# Designing a minibinder against a bacterial ester cyclase

The target is a bacterial ester cyclase: MTSDSEYNKALVRAHYEATANHFDPPAIDDQVGEDFFDHAAGARLGPEGVKRHIQGMKVVFPDLRVTIEDIIAEGDRVAVRARWQGTHSADFRGIPASHERIEFTGMVFWRIADGKIRERWASVDLLGPLKEAAEV

The starting binder is: SDDDEEEELIERFLSLMSPYSDVFPRLFEYFFFGAGDPDELDEEDREIAEALEDLINLFVKKRGMTYPEAYQLIKELARQ

Computed backbone of the complex, before any changes:
């Protein structure tokens, strides 16, 4: 029970390192189930979709970094409160590149099974900070 | 040759583009943040997406670029 929760938290921490912080495709392949479904995207992504998601984010924020502010786990679930930072370097969702450093925050809920990431739910406030930066 | 193949794929992609099209924001979402389901695209966008993906894959394979680097280069080519 407790060891499963600690394993699941460690997996999610490693996943954030392998995606935003140090983009590591082989690590993503090891961490993410082939059936991985991201409810925020409304789609089954698998490891390849995860890689594309991060690559897209790095087009917009080449210097993207993520900091875990809180992480808790129970059963097969991990919940993360996180903060991202990056320089808005490309047009994105109707907002022209502002070249401002922005910060955005969010809550992410993960499901882990058989040692791999299987599902993600997320609420991330990206558009607000982007709009504010574009007004500077 | 590799250069000829590259030129052919570039010309095909550009021939599908409209000068006034805002297709890149839709393709960006499709390639990076979506399911990759062609049925989510109308027929014109689907043809453009296929041509763009062929070019991206070629640049990744032949030039050792990352996927986002190839996408950005091809987007810049279309702006010329």
């Amino acid at each position: 029970m407790t060891s499963d929760s600690e394993y699941n938290k460690a997996l999610v921490r490693a996943h954030y390192e392998a995606t935003a912080n140090h983009f590591d495709p082989p690590a993503i392949d090891d961490q993410v189930g082939e059936d991985f479904f991201d409810h925020a995207a409304g789609a089954r992504l698998g490891p390849e979709g995860v890689k594309r998601h991060i690559q897209g984010m790095k087009v917009v924020f080449p210097d993207l970094r993520v900091t875990i502010e809180d992480i808790i786990a129970e059963g097969d679930r991990v919940a993360v409160r996180a903060r991202w930072q990056g320089t808005h370097s490309a047009d994105f969702r109707g907002i022209p590149a502002s070249h401002e450093r922005i910060e955005f925050t969010g809550m992410v809920f993960w499901r882990i099974a058989d040692g791999k990431i299987r599902e993600r739910w997320a609420s991330v406030d990206l558009l607000g900070p982007l709009k504010e930066a574009a007004e500077v | 040759s590799d250069d000829d193949e590259e030129e052919e794929l570039i010309e095909r992609f550009l021939s599908l583009m409209s000068p006034y099209s805002d297709v890149f924001p839709r393709l960006f979402e499709y390639f990076f943040f979506g399911a990759g389901d062609p049925d989510e695209l109308d027929e014109e966008d689907r043809e453009i997406a296929e041509a763009l993906e062929d070019l991206i894959n070629l640049f990744v394979k032949k030039r050792g670029m990352t996927y986002p680097e190839a996408y950005q280069l091809i987007k810049e080519l279309a702006r010329q």

Every structure and effect described here is a computational prediction about the interface, and none has been measured.

## Helix 2 and its surroundings

We begin with F31Y and A35D in the binder. F31, on helix 2, grazes target R52, and A35, in the following loop, grazes target A43. This variant is expected to hurt, so we keep the starting design. Y31 hydrogen-bonds to R52 through backbone and D35 forms a salt bridge with target R93, but the binder moves, and its F28 leaves target G56, V60 and F92. The polar gains probably cannot repay that lost burial.

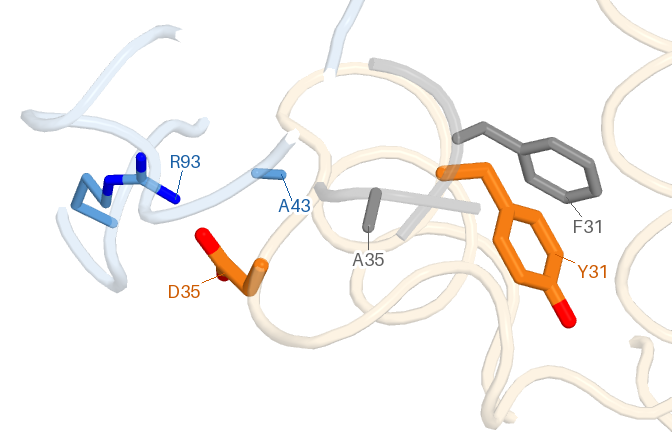
F31Y and A35D near target A43 and R93, with old side chains gray, new ones orange and target residues blue. Throughout, dashed lines are the polar contacts of just the one model drawn; only those that persist from model to model count as bonds in the text.

Next come F32Q, F33V and P68N. F32 lies against target R52, Q55 and G56, F33 against H53, G56, M57 and F92, and P68, on helix 4, against Q55. The combination is expected to hurt badly, and no reliable binding arrangement emerges. Glycine leaves room on a helix surface for a broad ring, so losing both rings over target G56 is a plausible cause.

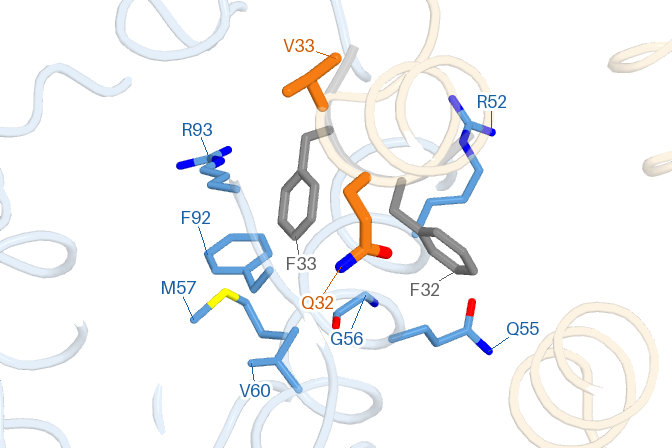
F32Q and F33V laid onto the earlier design's pose, near target R52, Q55, G56, M57 and F92.

Now take F28S, F31M and F32W, all on helix 2. F28 covers target G56, V59, V60 and F92, F31 grazes R52, and F32 spans R52, Q55 and G56. We again expect these to hurt a great deal. The binder repositions, with W32 over G56 and V59 and M31 still grazing R52, while S28 makes no lasting contact. Serine is likely too small and polar for that greasy patch.

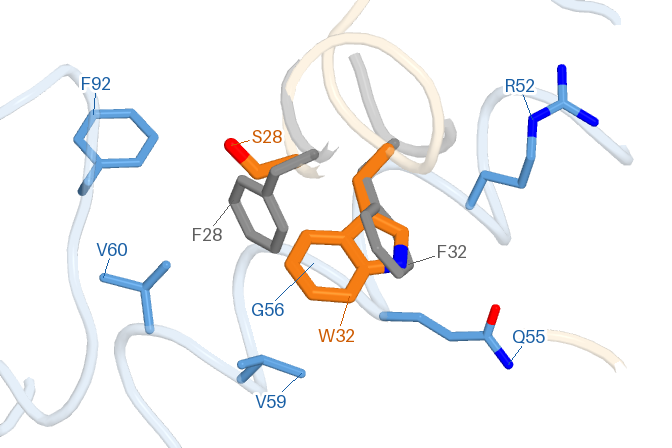
F32W and F28S near target R52, G56, V59, V60 and F92.

S18G on helix 1 and N57E on helix 3 replace residues that have no consistent contact with the target. The pair is expected to make little difference, and we leave it behind. E57 only brushes target R52, so the interface gains little.

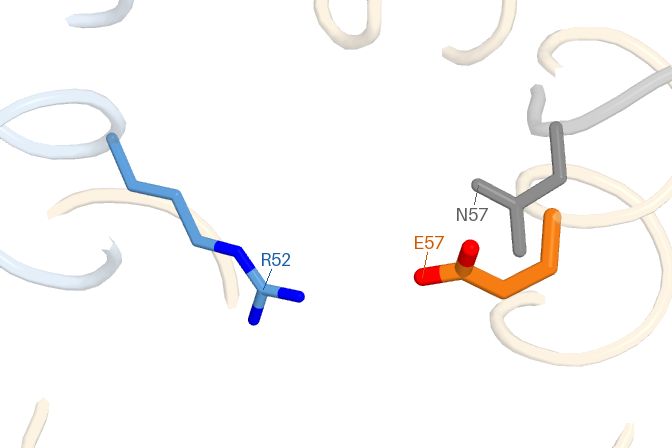
N57E beside target R52.

With F28L, F31Y and F32T, we return to the three rings that meet the target from R52 to V60. This variant is expected to hurt severely, and the complex cannot be modelled with confidence. Leucine and threonine offer less flat surface than phenylalanine, which may explain it, though we cannot separate the changes.

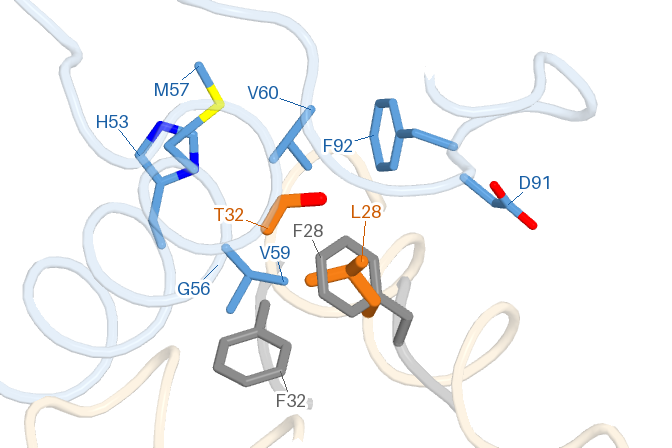
F28L and F32T near target H53, G56, M57, V59 and F92.

## Helix 4 and the target around V59

Consider A49G and P68L. A49, on helix 3, is away from the target, while P68 rests on target Q55. Together they are expected to help, and this becomes the running best. The binder settles differently, with L68 against target V59, P62 and S89 and binder E29 hydrogen-bonded to the backbone of target R93, although F28 gives up V60 and F92. Leucine's longer hydrophobic reach is the likely benefit, but G49 may contribute indirectly.

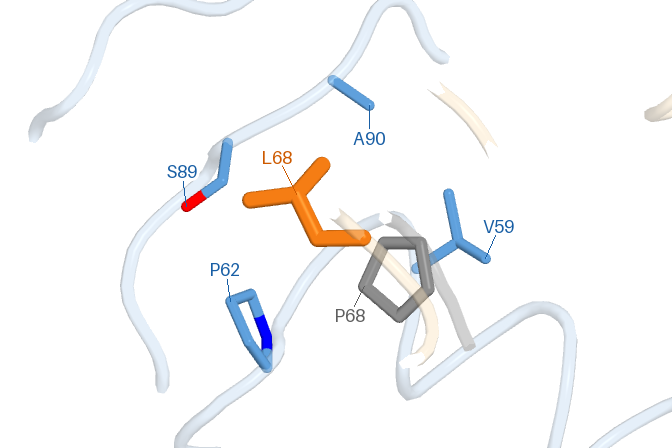
P68L, with the old binder laid onto the new pose, near target V59, P62 and S89.

From there we try F28H, Y67E and L68P. F28 now touches target G56 and V59, Y67 spreads across F23, Q55, K58 and V59, and L68 meets V59, P62 and S89. The expectation is that this hurts greatly, with no dependable placement of the binder. All three changes take hydrophobic surface away from V59, which probably favors a nonpolar cover.

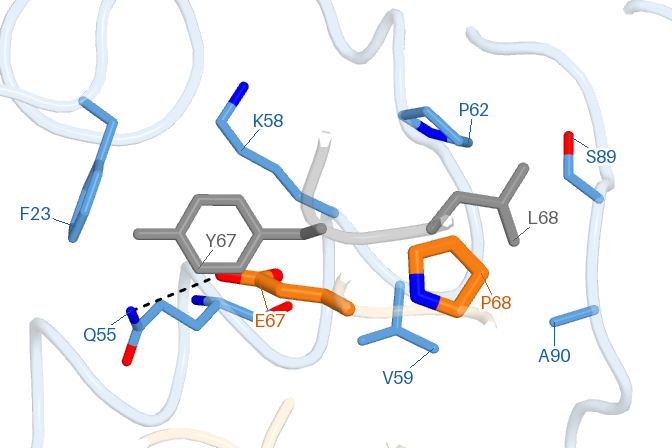
Y67E and L68P near target F23, Q55, K58, V59 and P62.

## The loop and the helices around it

In the loop after helix 2, we make D37R and P38G. D37 has a salt bridge to target R44, and P38 leans on target R52. These are expected to hurt, and we keep the running best. The binder shifts, R37 lands near the like charge of target R93, and G38 loses contact. A positive, more flexible loop seems poorly suited to this arginine-rich surface.

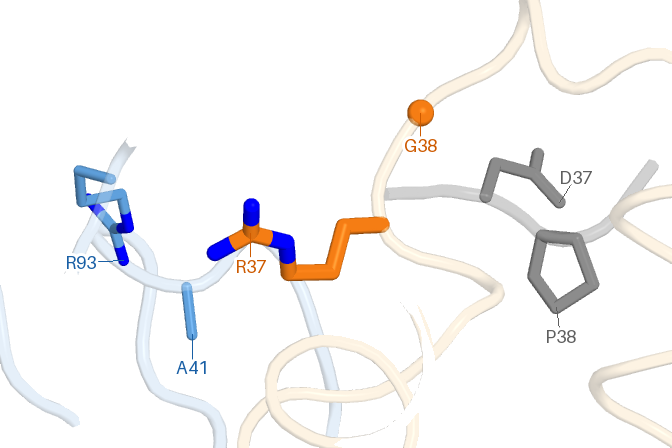
D37R and P38G, with the old binder laid onto the new pose, near target A41 and R93.

Now we combine F33S, E53D and Y67F. F33 sits on target G56, M57 and F92. E53, on helix 3, lies along target R52, close to the negative E48, and Y67 reaches from target F23 to V59. This is expected to hurt heavily, and the prediction finds no convincing complex. Two changes are conservative, so suspicion falls on stripping the ring from position 33.

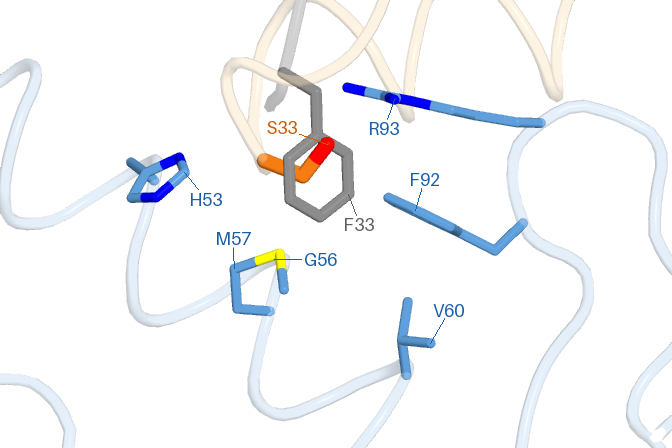
F33S near target H53, G56, M57, V60 and F92.

What about F28W, F33S and N57S? The two rings meet target G56 and its hydrophobic neighbors, while N57 skims target Q55. Here too we expect the changes to hurt badly, and the binder's placement is uncertain. F33S is shared with the previous variant, which strengthens the suspicion, although the bulkier W28 could also interfere.

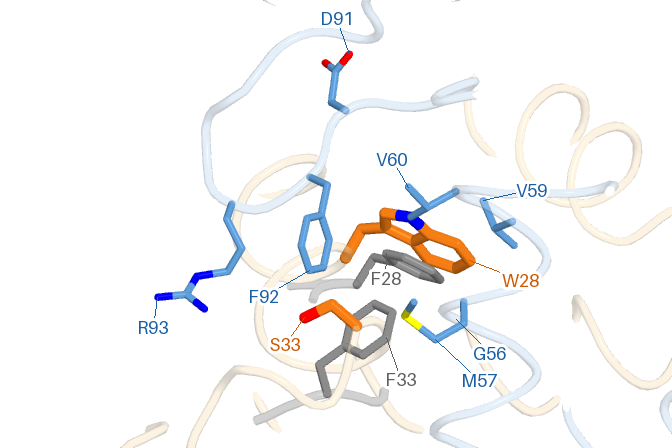
F33S and F28W near target G56, M57, V59, V60 and F92.

Back in the loop, G36E and P38A alter two contacts with target R52, a backbone hydrogen bond from G36 and the touch of P38's ring. The pair is expected to hurt. In the shifted complex, E36 only skims target A41 and R93, A38 is out of contact, and binder D37 loses its salt bridge to target R44. Glycine and proline may set the shape that presents D37.

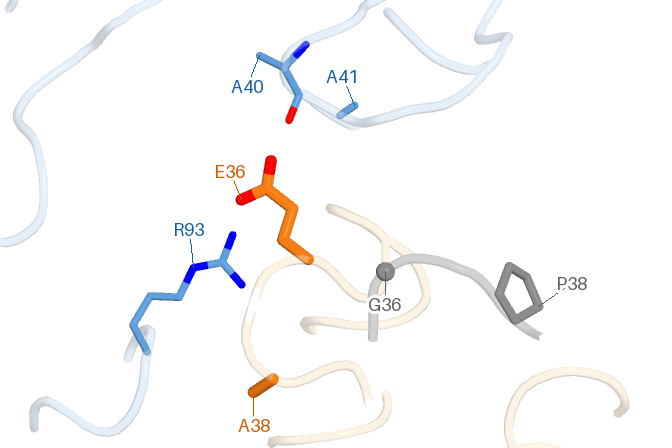
G36E and P38A, with the old binder laid onto the new pose, near target A40, A41 and R93.

## Helix 3 and its neighbors

On helix 3, we try E53F and N57E. E53 lies along target R52 near E48, and N57 skims target Q55. This variant is expected to help, and both changes join the running best. F53 keeps the R52 contact without the repulsion from E48, and an aromatic ring suits arginine's flat, charged end. E57 still only skims Q55 and made little difference in an earlier pairing, so F53 is the likelier contributor.

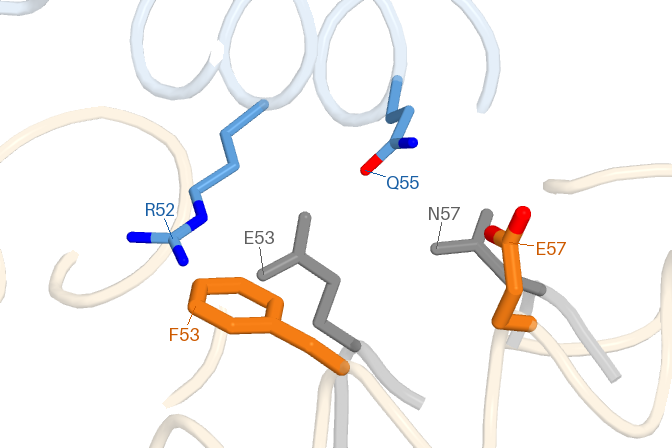
E53F and N57E beside target R52 and Q55.

Then come R26E and F31Y on helix 2, with I56M on helix 3. Of the old residues, only F31 reaches the target, lightly, at R52. We expect the trio to help, and carry it forward. M56 brushes target V59, while E26 and Y31 make no persistent contact. Elsewhere, binder D39 gains a salt bridge to target R44 and binder Y67 regains V59. The benefit may be indirect, and these contacts do not identify its source.

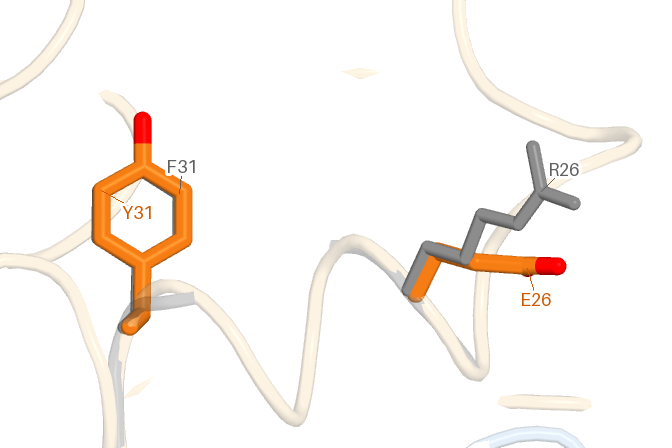
F31Y and R26E, with no target residue close enough to be drawn.

## The rim and the hydrophobic center

Here the changes are M17F and L68P. M17, on helix 1, is off the interface, and L68 touches target V59, P62 and S89. They are expected to hurt substantially, so neither stays. P68 keeps V59 and P62 but misses S89, and binder F28 and E29 lose target G56 and F92, respectively. This fits the earlier hint that leucine suits position 68, though F17 might also disturb the binder's fold.

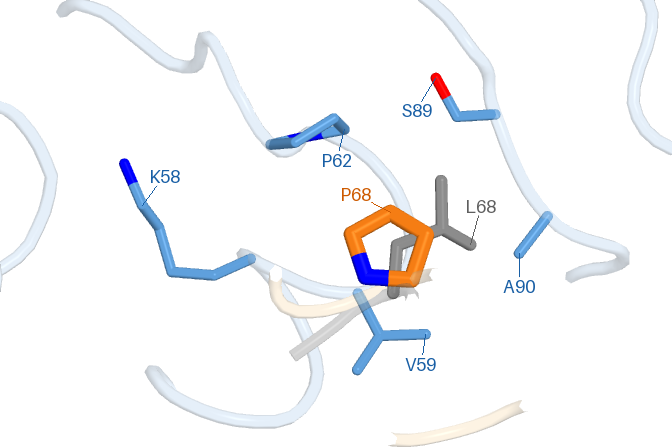
L68P near target K58, V59, P62 and S89.

E6L, L52M and Q72R fall on helices 1, 3 and 4, where none of the old residues holds a contact with the target. The set is expected to help, giving us a new running best. M52 grazes target Q55 and R72 grazes target S89. Binder F33 adds target V60, and Y31 and G36 engage target R52, while some other contacts lapse. Small adjustments of fit may be responsible, but the contacts offer no clear explanation.

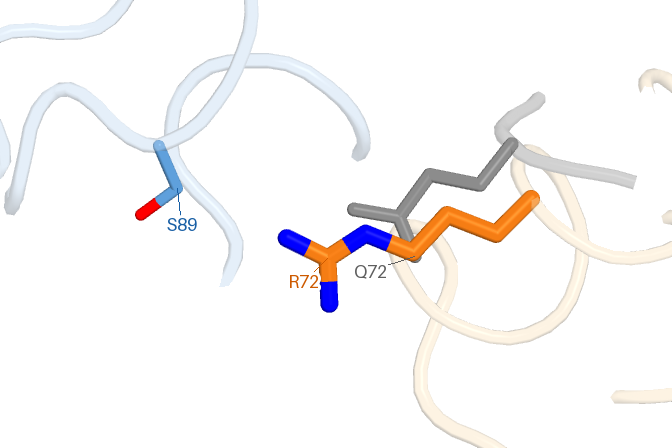
Q72R beside target S89.

Now consider F33L and E50K. F33 covers target G56, M57, V60 and F92, and E50, on helix 3, sits near the like-charged target E48. This pair is expected to hurt sharply, and we drop it. L33 touches the same residues and adds a backbone hydrogen bond to target R93, yet binder Y31 and G36 let go of target R52. Leucine may fill the site less well than a ring, or K50, now brushing R52, may repel it.

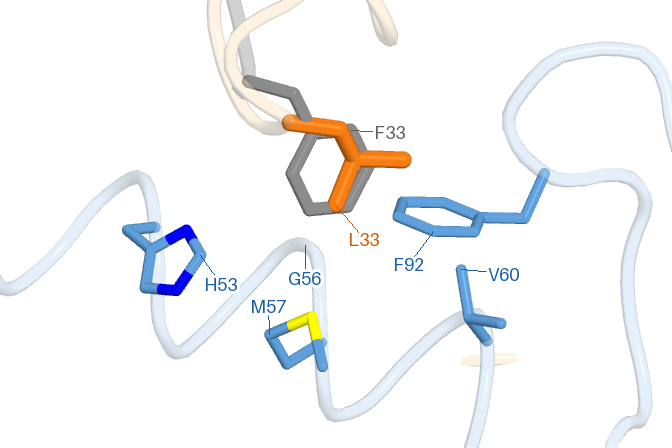
F33L near target H53, G56, M57, V60 and F92.

## What this target wants

The best design overall carries E6L, R26E, F31Y, A49G, L52M, E53F, I56M, N57E, P68L and Q72R. Its modelled interface is confident, and it is predicted to be far better than the start.

Its sequence is: SDDDELEELIERFLSLMSPYSDVFPELFEYYFFGAGDPDELDEEDREIGEAMFDLMELFVKKRGMTYLEAYRLIKELARQ

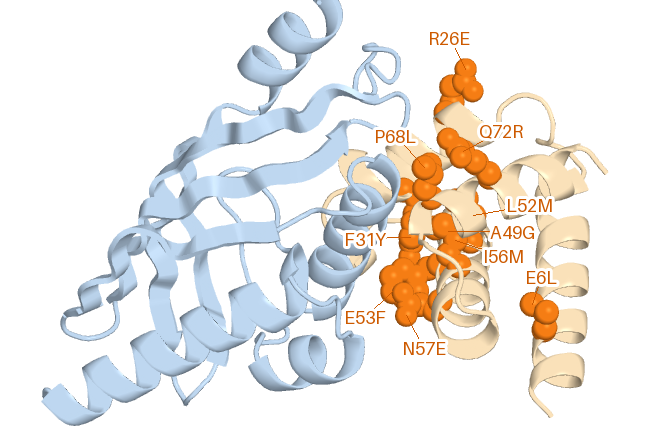
The final complex, with the target pale blue, the binder pale orange and side chains that differ from the start as orange spheres.

The predictions favor phenylalanines at binder positions 28, 32 and 33, covering the target helix from R52 to V60 and the nearby F92. Every variant that replaces one is expected to hurt greatly, though always in company with other changes.

Around that center, they favor more nonpolar surface. Binder F53 meets target F23, K51, R52 and Q55, Y67 spans target F23, Q55, K58 and V59, M56 lies on target Q55 and V59, and L68 reaches target P62 and S89. In the loop, they favor keeping G36 and P38, with acidic D37 and D39 facing target R44.

The modelled outcomes argue against shrinking the central rings or making them polar, against proline at position 68, and against positive charge near the target's arginines. They also suggest that a new hydrogen bond or salt bridge is a poor trade when hydrophobic cover is lost.